Designing a minibinder against NAD(P)H-dependent oxidoreductase subunit E

The chemical problem at this site was how to cover a mixed surface. Glutamates and arginines lay among hydrophobic side chains on a mostly helical face, and a partner would have to accommodate both kinds. The target was NAD(P)H-dependent oxidoreductase subunit E from Eubacteriales, possibly just one domain of it. Every structure and binding effect described here was computed, and none was measured.

Target sequence: MKHKEELKEIIKAYRDRGITCDQNELIQLLREVQTLFGGVIPQKALEKTAEKLELKMTFIDALLKRYPSIRTEDAPHTLSVCGGKNCAKRAALSDFVERTYGVQVGGTAEAGFRYKVTGCMKKCGKGPCVKWDGDIHTGMTEEKLRKLIEGER

Starting binder, 88 residues: MEELVEKFKKLFRENKKDRTKMYLESRKILKEFEKKGEIDPEDTYILRQAIAGVKDPDDLREFISRAKEKGASPIVIELLEELLKVLQ

Structure prediction before any mutation:
Amino acid sequence: MKHKEELKEIIKAYRDRGITCDQNELIQLLREVQTLFGGVIPQKALEKTAEKLELKMTFIDALLKRYPSIRTEDAPHTLSVCGGKNCAKRAALSDFVERTYGVQVGGTAEAGFRYKVTGCMKKCGKGPCVKWDGDIHTGMTEEKLRKLIEGER
Amino acid sequence: MEELVEKFKKLFRENKKDRTKMYLESRKILKEFEKKGEIDPEDTYILRQAIAGVKDPDDLREFISRAKEKGASPIVIELLEELLKVLQ
């Protein structure tokens, strides 16, 4: 992520002033971040900001709906892992994604995808399933998932 | 002090069409002068917010009015007025 040090400095400045709960100051912080990144806040930067301020992303998303002049990047892709209780092998796949791409559920990976857990994909019995950009892929292994995320040769 | 003002006048003129570059360069100048003790951290905060947040001259005029009301230092007000000249 570009501008990591500047982002940390901006966030620290607002935390040191003790006004991180004030919505007006939070909006000013987000405007500084937007300008730092050229007019559109990368999702990863937004998530880092929320993390450092100890705010939920749902709160940030709601705030941004009210302030459309603060522009944020949409992730180019979405990866959903099956959340069914009987998908025992999903844990290994989730651990692989989180370890390999440095992302937690609800976050956005630097590789360019939003990472989610969804309900049952109705493909029980065909092995671990993921949804990539709305398409369901069955019989997933770590290697097949890596190829899917990073693109086929 | 005159050095800081002249650096910002040049910065604003040279980058009036690129807010991101203006903002990044302003952070460098402000860090330099803050280290020397020549500008108060509160003033650097106000200036960065203006550079990043104001969208047009009317918005900046309101920002300047609020900064004066909150007791911003004369040097910050001078710099904001110089920015206003460039944005008009």

The binder faced the target with helices 2 and 3. Each round mutated the best binder so far, which we will call the working design.

Round 1. We begin with R to Q at position 19, Y to K at 23 and A to D at 52. The binder's R19 had grazed target T35. Y23 had rested on target I10, E32, T35 and L36, hydrogen-bonding to E32, while A52 had sat against E32 and T35. Predicted binding trailed far behind that of the starting design, which stayed in place. No reliable pose emerged. Losing the ring and putting an acid beside target E32 were both plausible causes.

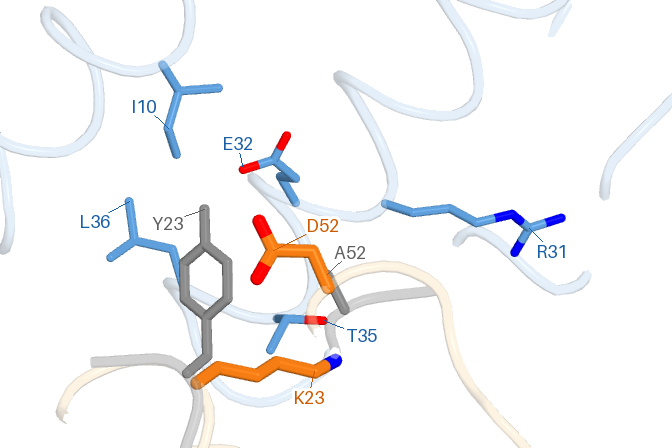
Y to K at 23 and A to D at 52, overlaid on the earlier pose near target I10, R31, E32, T35 and L36, with old side chains gray, new ones orange and target residues blue. These views use one predicted model apiece and draw its polar contacts as dashes; the text counts only contacts that most of the models share.

Round 2. Next came E to K at position 14 in helix 1, with S to R at 65 and E to R at 69 in helix 4. None of the old residues had touched the target consistently. Together these yielded a tighter predicted binder, which became the working design. The new side chains also stayed clear, and some contacts elsewhere lapsed, including hydrogen bonds from binder Y45 and Q49. Contacts therefore did not explain the gain, although added positive charge may have suited the site's glutamates.

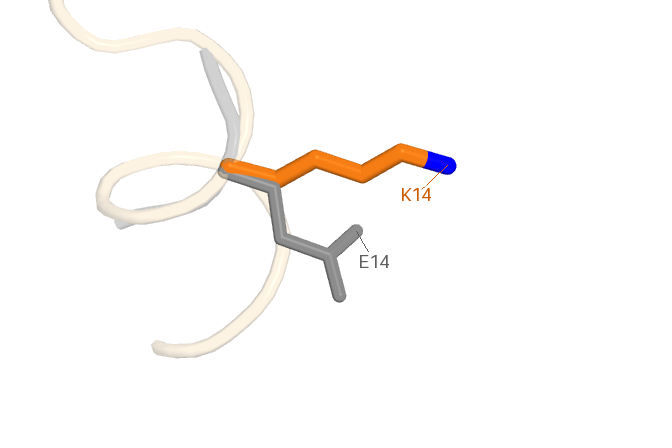
E to K at 14, with the old binder overlaid on the new pose and no target residue close enough to draw.

Round 3. Helix 3 received E to Y at position 42, R to P at 48 and A to L at 52. E42 had formed a salt bridge with target R17, and R48 with target E32. A52 had lain against E32, its backbone hydrogen-bonded to T35. The variant's predicted grip was much looser, and it was discarded. It could not be placed with confidence. Proline may have distorted the helix, though lost charge pairs or crowding at 52 could also have mattered.

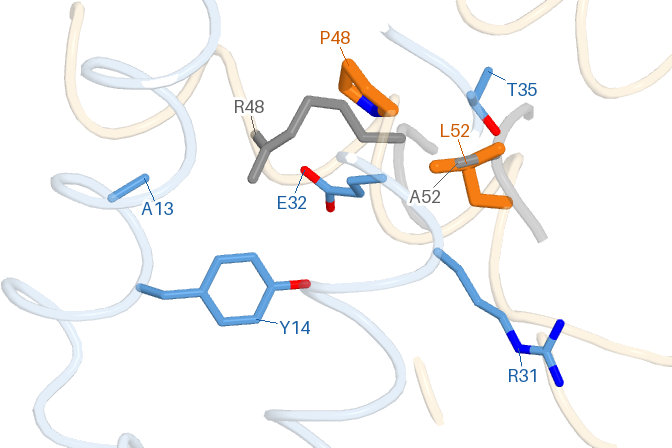
A to L at 52 and R to P at 48, near target A13, Y14, R31, E32 and T35.

Round 4. The mutations were R to E at position 27, E to S at 42 and Q to D at 49. R27 had paired with target E9 and E32, E42 with target R17, and Q49 had leaned on target Q28. Computed binding fell far short of the working design's, so none was kept. The pose was uncertain. New carboxylates facing an already acidic surface probably brought repulsion, while serine gave up the attraction to R17.

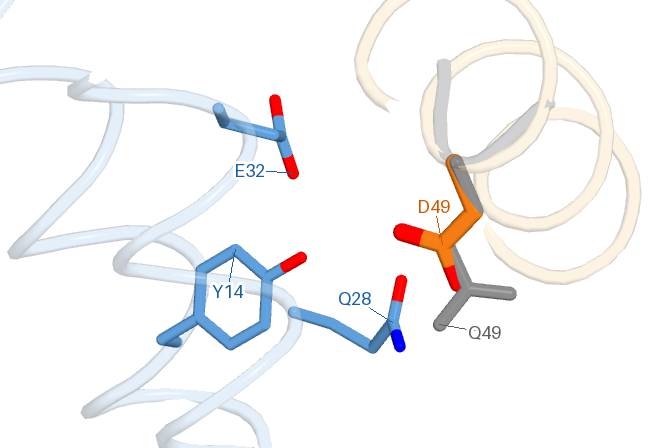
Q to D at 49, overlaid on the earlier pose near target Y14, Q28 and E32.

Round 5. This round combined L to I at position 24, R to L at 48 and L to A at 60. L24 had touched target L36, R48 had paired with target E32, and L60, in helix 4, had no steady partner. The set yielded a stronger predicted binder and was carried forward. I24 stayed on L36, L48 only brushed E32, and A60 remained out of contact. Binder Q49 regained hydrogen bonds to target Y14 and E25, which may have outweighed the lost salt bridge. No single mutation could be credited.

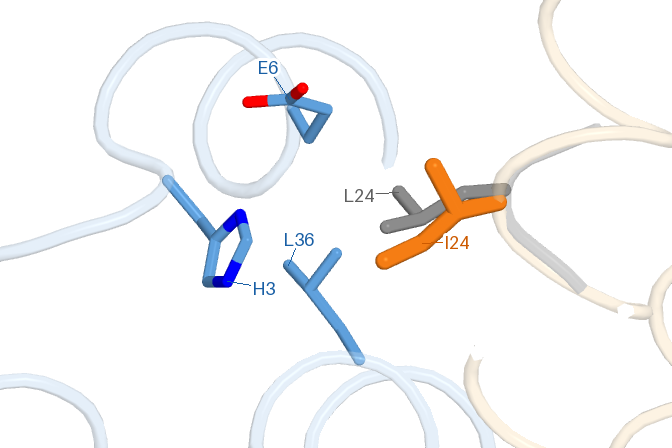
L to I at 24, near target H3, E6 and L36.

Round 6. Here the only mutation was Q to M at position 49. The glutamine had hydrogen-bonded to target Y14 and E25 while lying against Q28. The modelled grip was far looser than before, and glutamine stayed. Methionine still touched Q28 but made neither hydrogen bond, and binder Y45 came away from Y14. Since the two side chains were similar in size, the likely lesson was that this spot needed the polar amide.

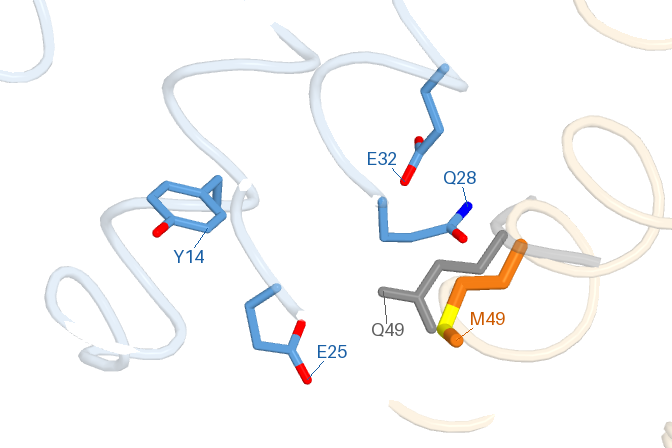
Q to M at 49, near target Y14, E25, Q28 and E32.

Round 7. Then came Y to D at position 23, Y to H at 45 and L to D at 48. Y23 had spanned target I10, E32, T35 and L36. Y45 had covered target Y14 and R17 and hydrogen-bonded to R17 and E25, while L48 had skimmed E32. Predicted binding lagged far behind that of the working design, which was retained. No dependable arrangement was found. Both tyrosines had gone and acids had arrived near target E32, and either change could have been responsible.

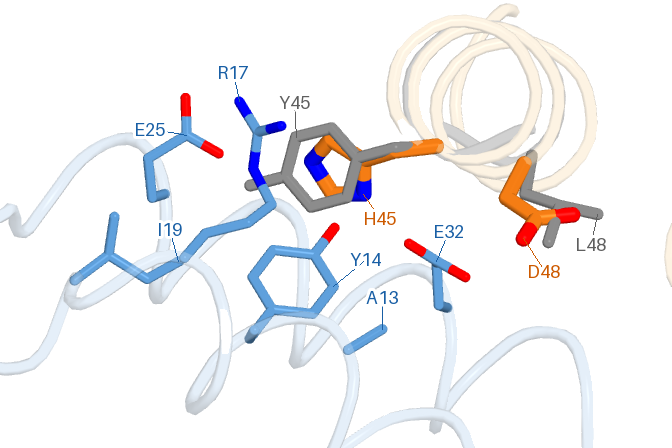
Y to H at 45 and L to D at 48, overlaid on the earlier pose near target A13, Y14, R17, I19, E25 and E32.

Round 8. Helix 3 took Y to S at position 45, L to R at 48 and Q to E at 49. Y45 and Q49 had both engaged target Y14 and E25, with L48 at the edge of E32. These yielded a much weaker predicted binder and were dropped. The pose shifted. S45 hardly reached target R17, and E49 kept only its contact with Q28. R48 recovered the salt bridge to E32 but approached the like-charged R17. That bridge apparently could not make up for the lost ring and hydrogen bonds.

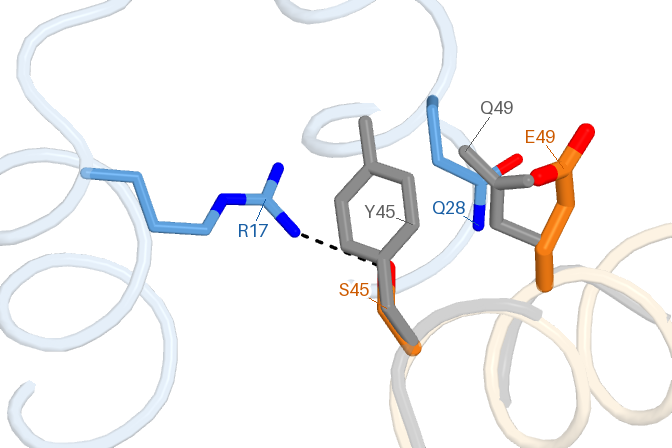
Y to S at 45 and Q to E at 49, near target R17 and Q28, with the old binder overlaid on the new pose.

Round 9. This time L went to I at position 48, where leucine had made only glancing contact with target E32. The predicted grip was far looser, so leucine remained. Isoleucine pressed against E32, and binder R27 switched from target E9 to E32, while binder Q49 lost its hydrogen bond to Y14. Branching close to the backbone may have disturbed the fit of helix 3, although the contacts only partly explained so large an effect.

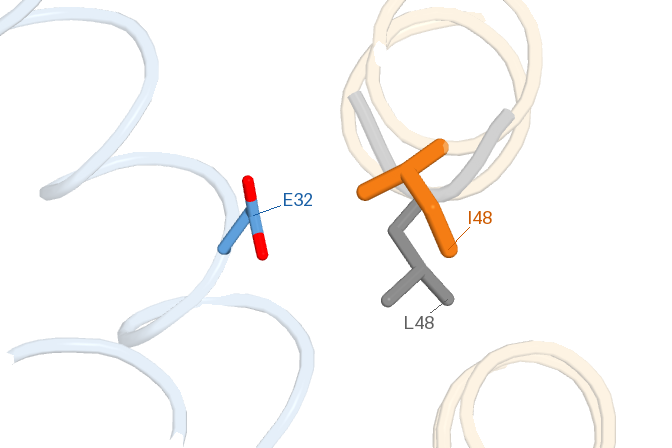
L to I at 48, beside target E32.

Round 10. The mutations were Y to N at position 23, R to D at 27 and E to A at 42. Y23 had occupied the patch around target I10 and L36, R27 had paired with target E9, and E42 with target R17. Computed binding trailed the working design's by a wide margin, and the set was rejected. There was no trustworthy pose. Aspartate probably repelled E9, but the simultaneous loss of the ring and the R17 pairing left the cause unresolved.

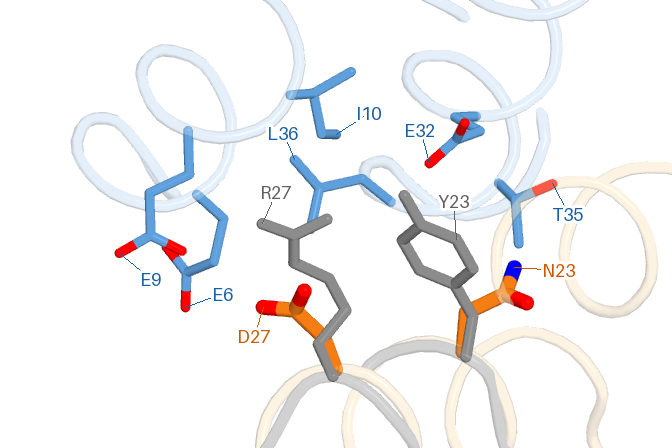
Y to N at 23 and R to D at 27, overlaid on the earlier pose near target E6, E9, I10, E32, T35 and L36.

Round 11. Now E went to D at position 42, where glutamate had formed a salt bridge with target R17. This yielded a tighter predicted binder, the new working design. Aspartate preserved the bridge, while binder Y45 gained contact with target A13, and binder A52 with target T35. The shorter acid may have let helix 3 settle closer without giving up the charge pair.

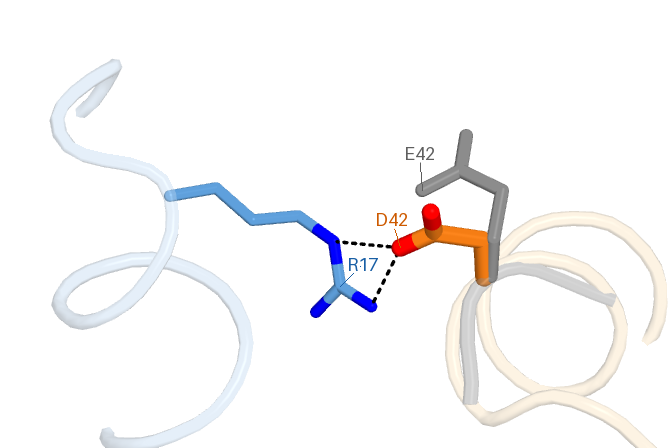
E to D at 42, beside target R17, with the old binder overlaid on the new pose.

Round 12. In helix 2, I went to Y at position 24. The isoleucine had nestled against target L36. The variant's expected grip was much looser, and it was set aside. Tyrosine reached target H3 instead, while binder Y23 lost target I10 and binder K31 lost its salt bridge to E9. The larger ring seemed to have nudged helix 2 out of place.

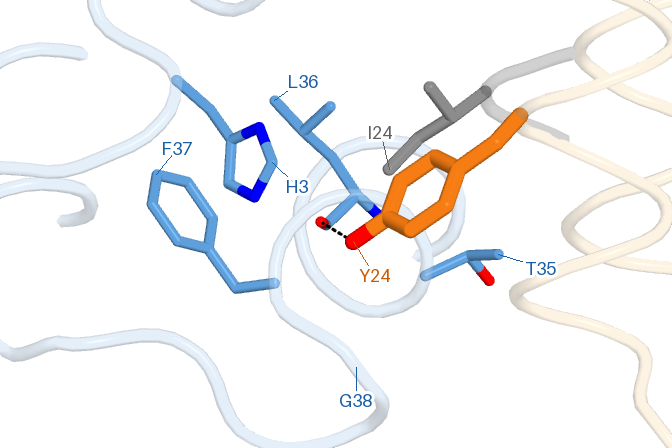
I to Y at 24, near target H3, T35, L36, F37 and G38.

Round 13. This round brought R to V at position 19, P to I at 41 and L to F at 48. The binder's R19 had brushed target T35, P41 had made a backbone hydrogen bond to target R17, and L48 had grazed E32. Predicted binding trailed that of the working design, which was kept. V19 and F48 made the same faint contacts as their predecessors, but I41 had no steady partner. The lost backbone bond was a plausible cause, though it was not tested alone.

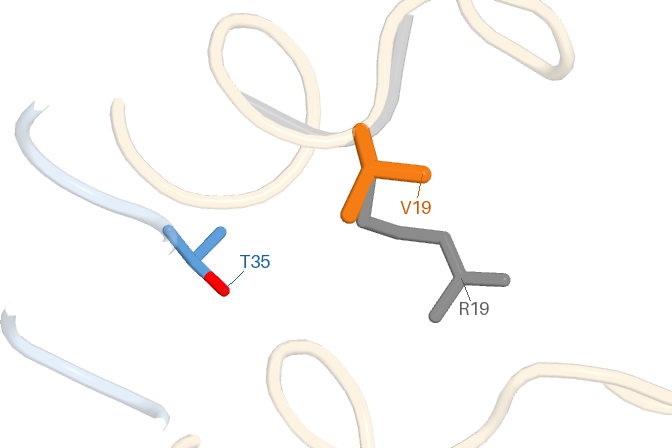
R to V at 19, beside target T35.

Round 14. Next were Y to S at position 23, K to S at 31 and Y to L at 45. Y23 had covered the patch around target I10 and L36, and binder K31 had paired with target E9. Y45 had lain on target A13, Y14 and R17, hydrogen-bonding to E25. The combination yielded a far looser predicted binder and was not adopted. S23 scarcely met T35, and S31 made no lasting contact. L45 still touched Y14 and R17 but had no hydroxyl for E25. Lost packing and lost polar contacts probably both contributed.

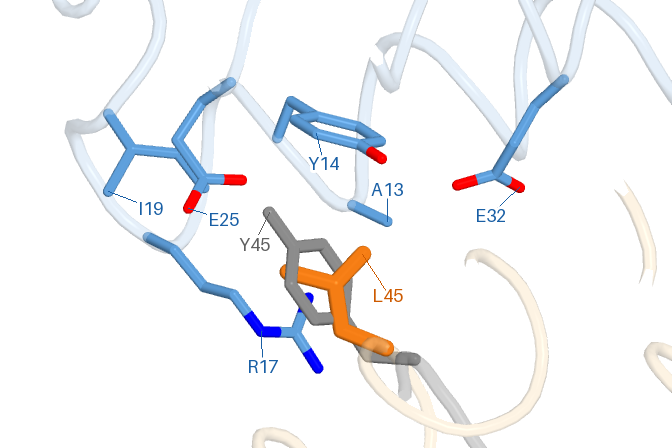
Y to L at 45, near target A13, Y14, R17, I19, E25 and E32.

Round 15. Here I went to W at position 24, again replacing the side chain that rested on target L36. The modelled grip was far looser than before, so isoleucine stayed. Tryptophan touched target H3, E6 and L36 and hydrogen-bonded to the L36 backbone. Yet binder Y23 lost I10, K31 lost E9, and T20 lost its hydrogen bond to the T35 backbone. As with tyrosine, the ring apparently made its own contacts at its neighbours' expense.

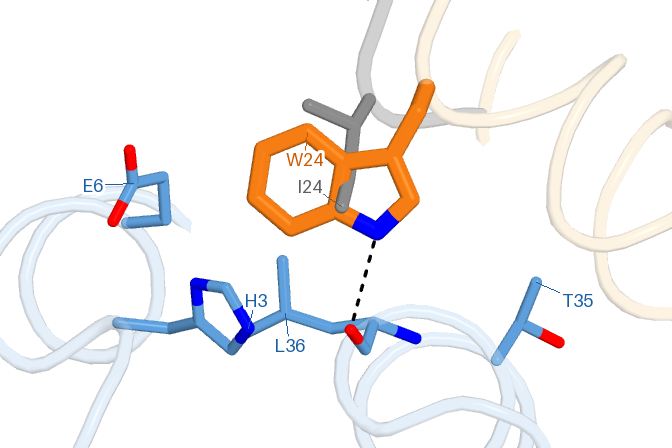
I to W at 24, near target H3, E6, T35 and L36.

The best design overall came from round 11 and carried the mutations of rounds 2, 5 and 11. It was predicted to bind far better than the start, with a confidently modelled interface.

Final binder: MEELVEKFKKLFRKNKKDRTKMYIESRKILKEFEKKGEIDPDDTYILLQAIAGVKDPDDAREFIRRAKRKGASPIVIELLEELLKVLQ

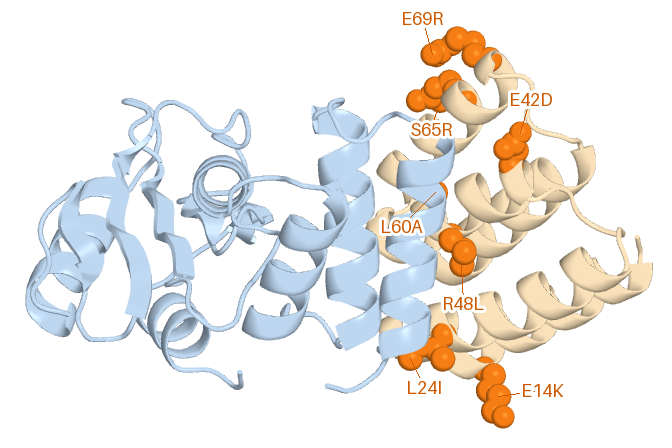
The whole final complex, with the target pale blue, the binder pale orange and side chains that differ from the start as orange spheres.

So what did this target want? On binder helix 2, the predictions favored Y23 across target I10, E32, T35 and L36, with a modest aliphatic residue at 24. Binder R27 and K31 supplied positive charge for target E9, and T20, never mutated, hydrogen-bonded to the target backbone at T35 and G38.

On helix 3, they favored aspartate at 42 for target R17, leucine at 48, and a glutamine amide at 49 for target Y14 and E25. Binder P41 engaged R17 through its backbone, Y45 offered both a ring and a hydroxyl, and the small A52 fitted against target E32 and T35. The case for the tyrosines, the basic residues, P41 and A52 rested on combined mutations, so it was less direct.

The predictions argued against large aromatics at 24, isoleucine at 48, methionine at 49 and, less directly, new acids facing the target's glutamates. They favored side chains that matched the local chemistry while leaving their neighbours' contacts intact.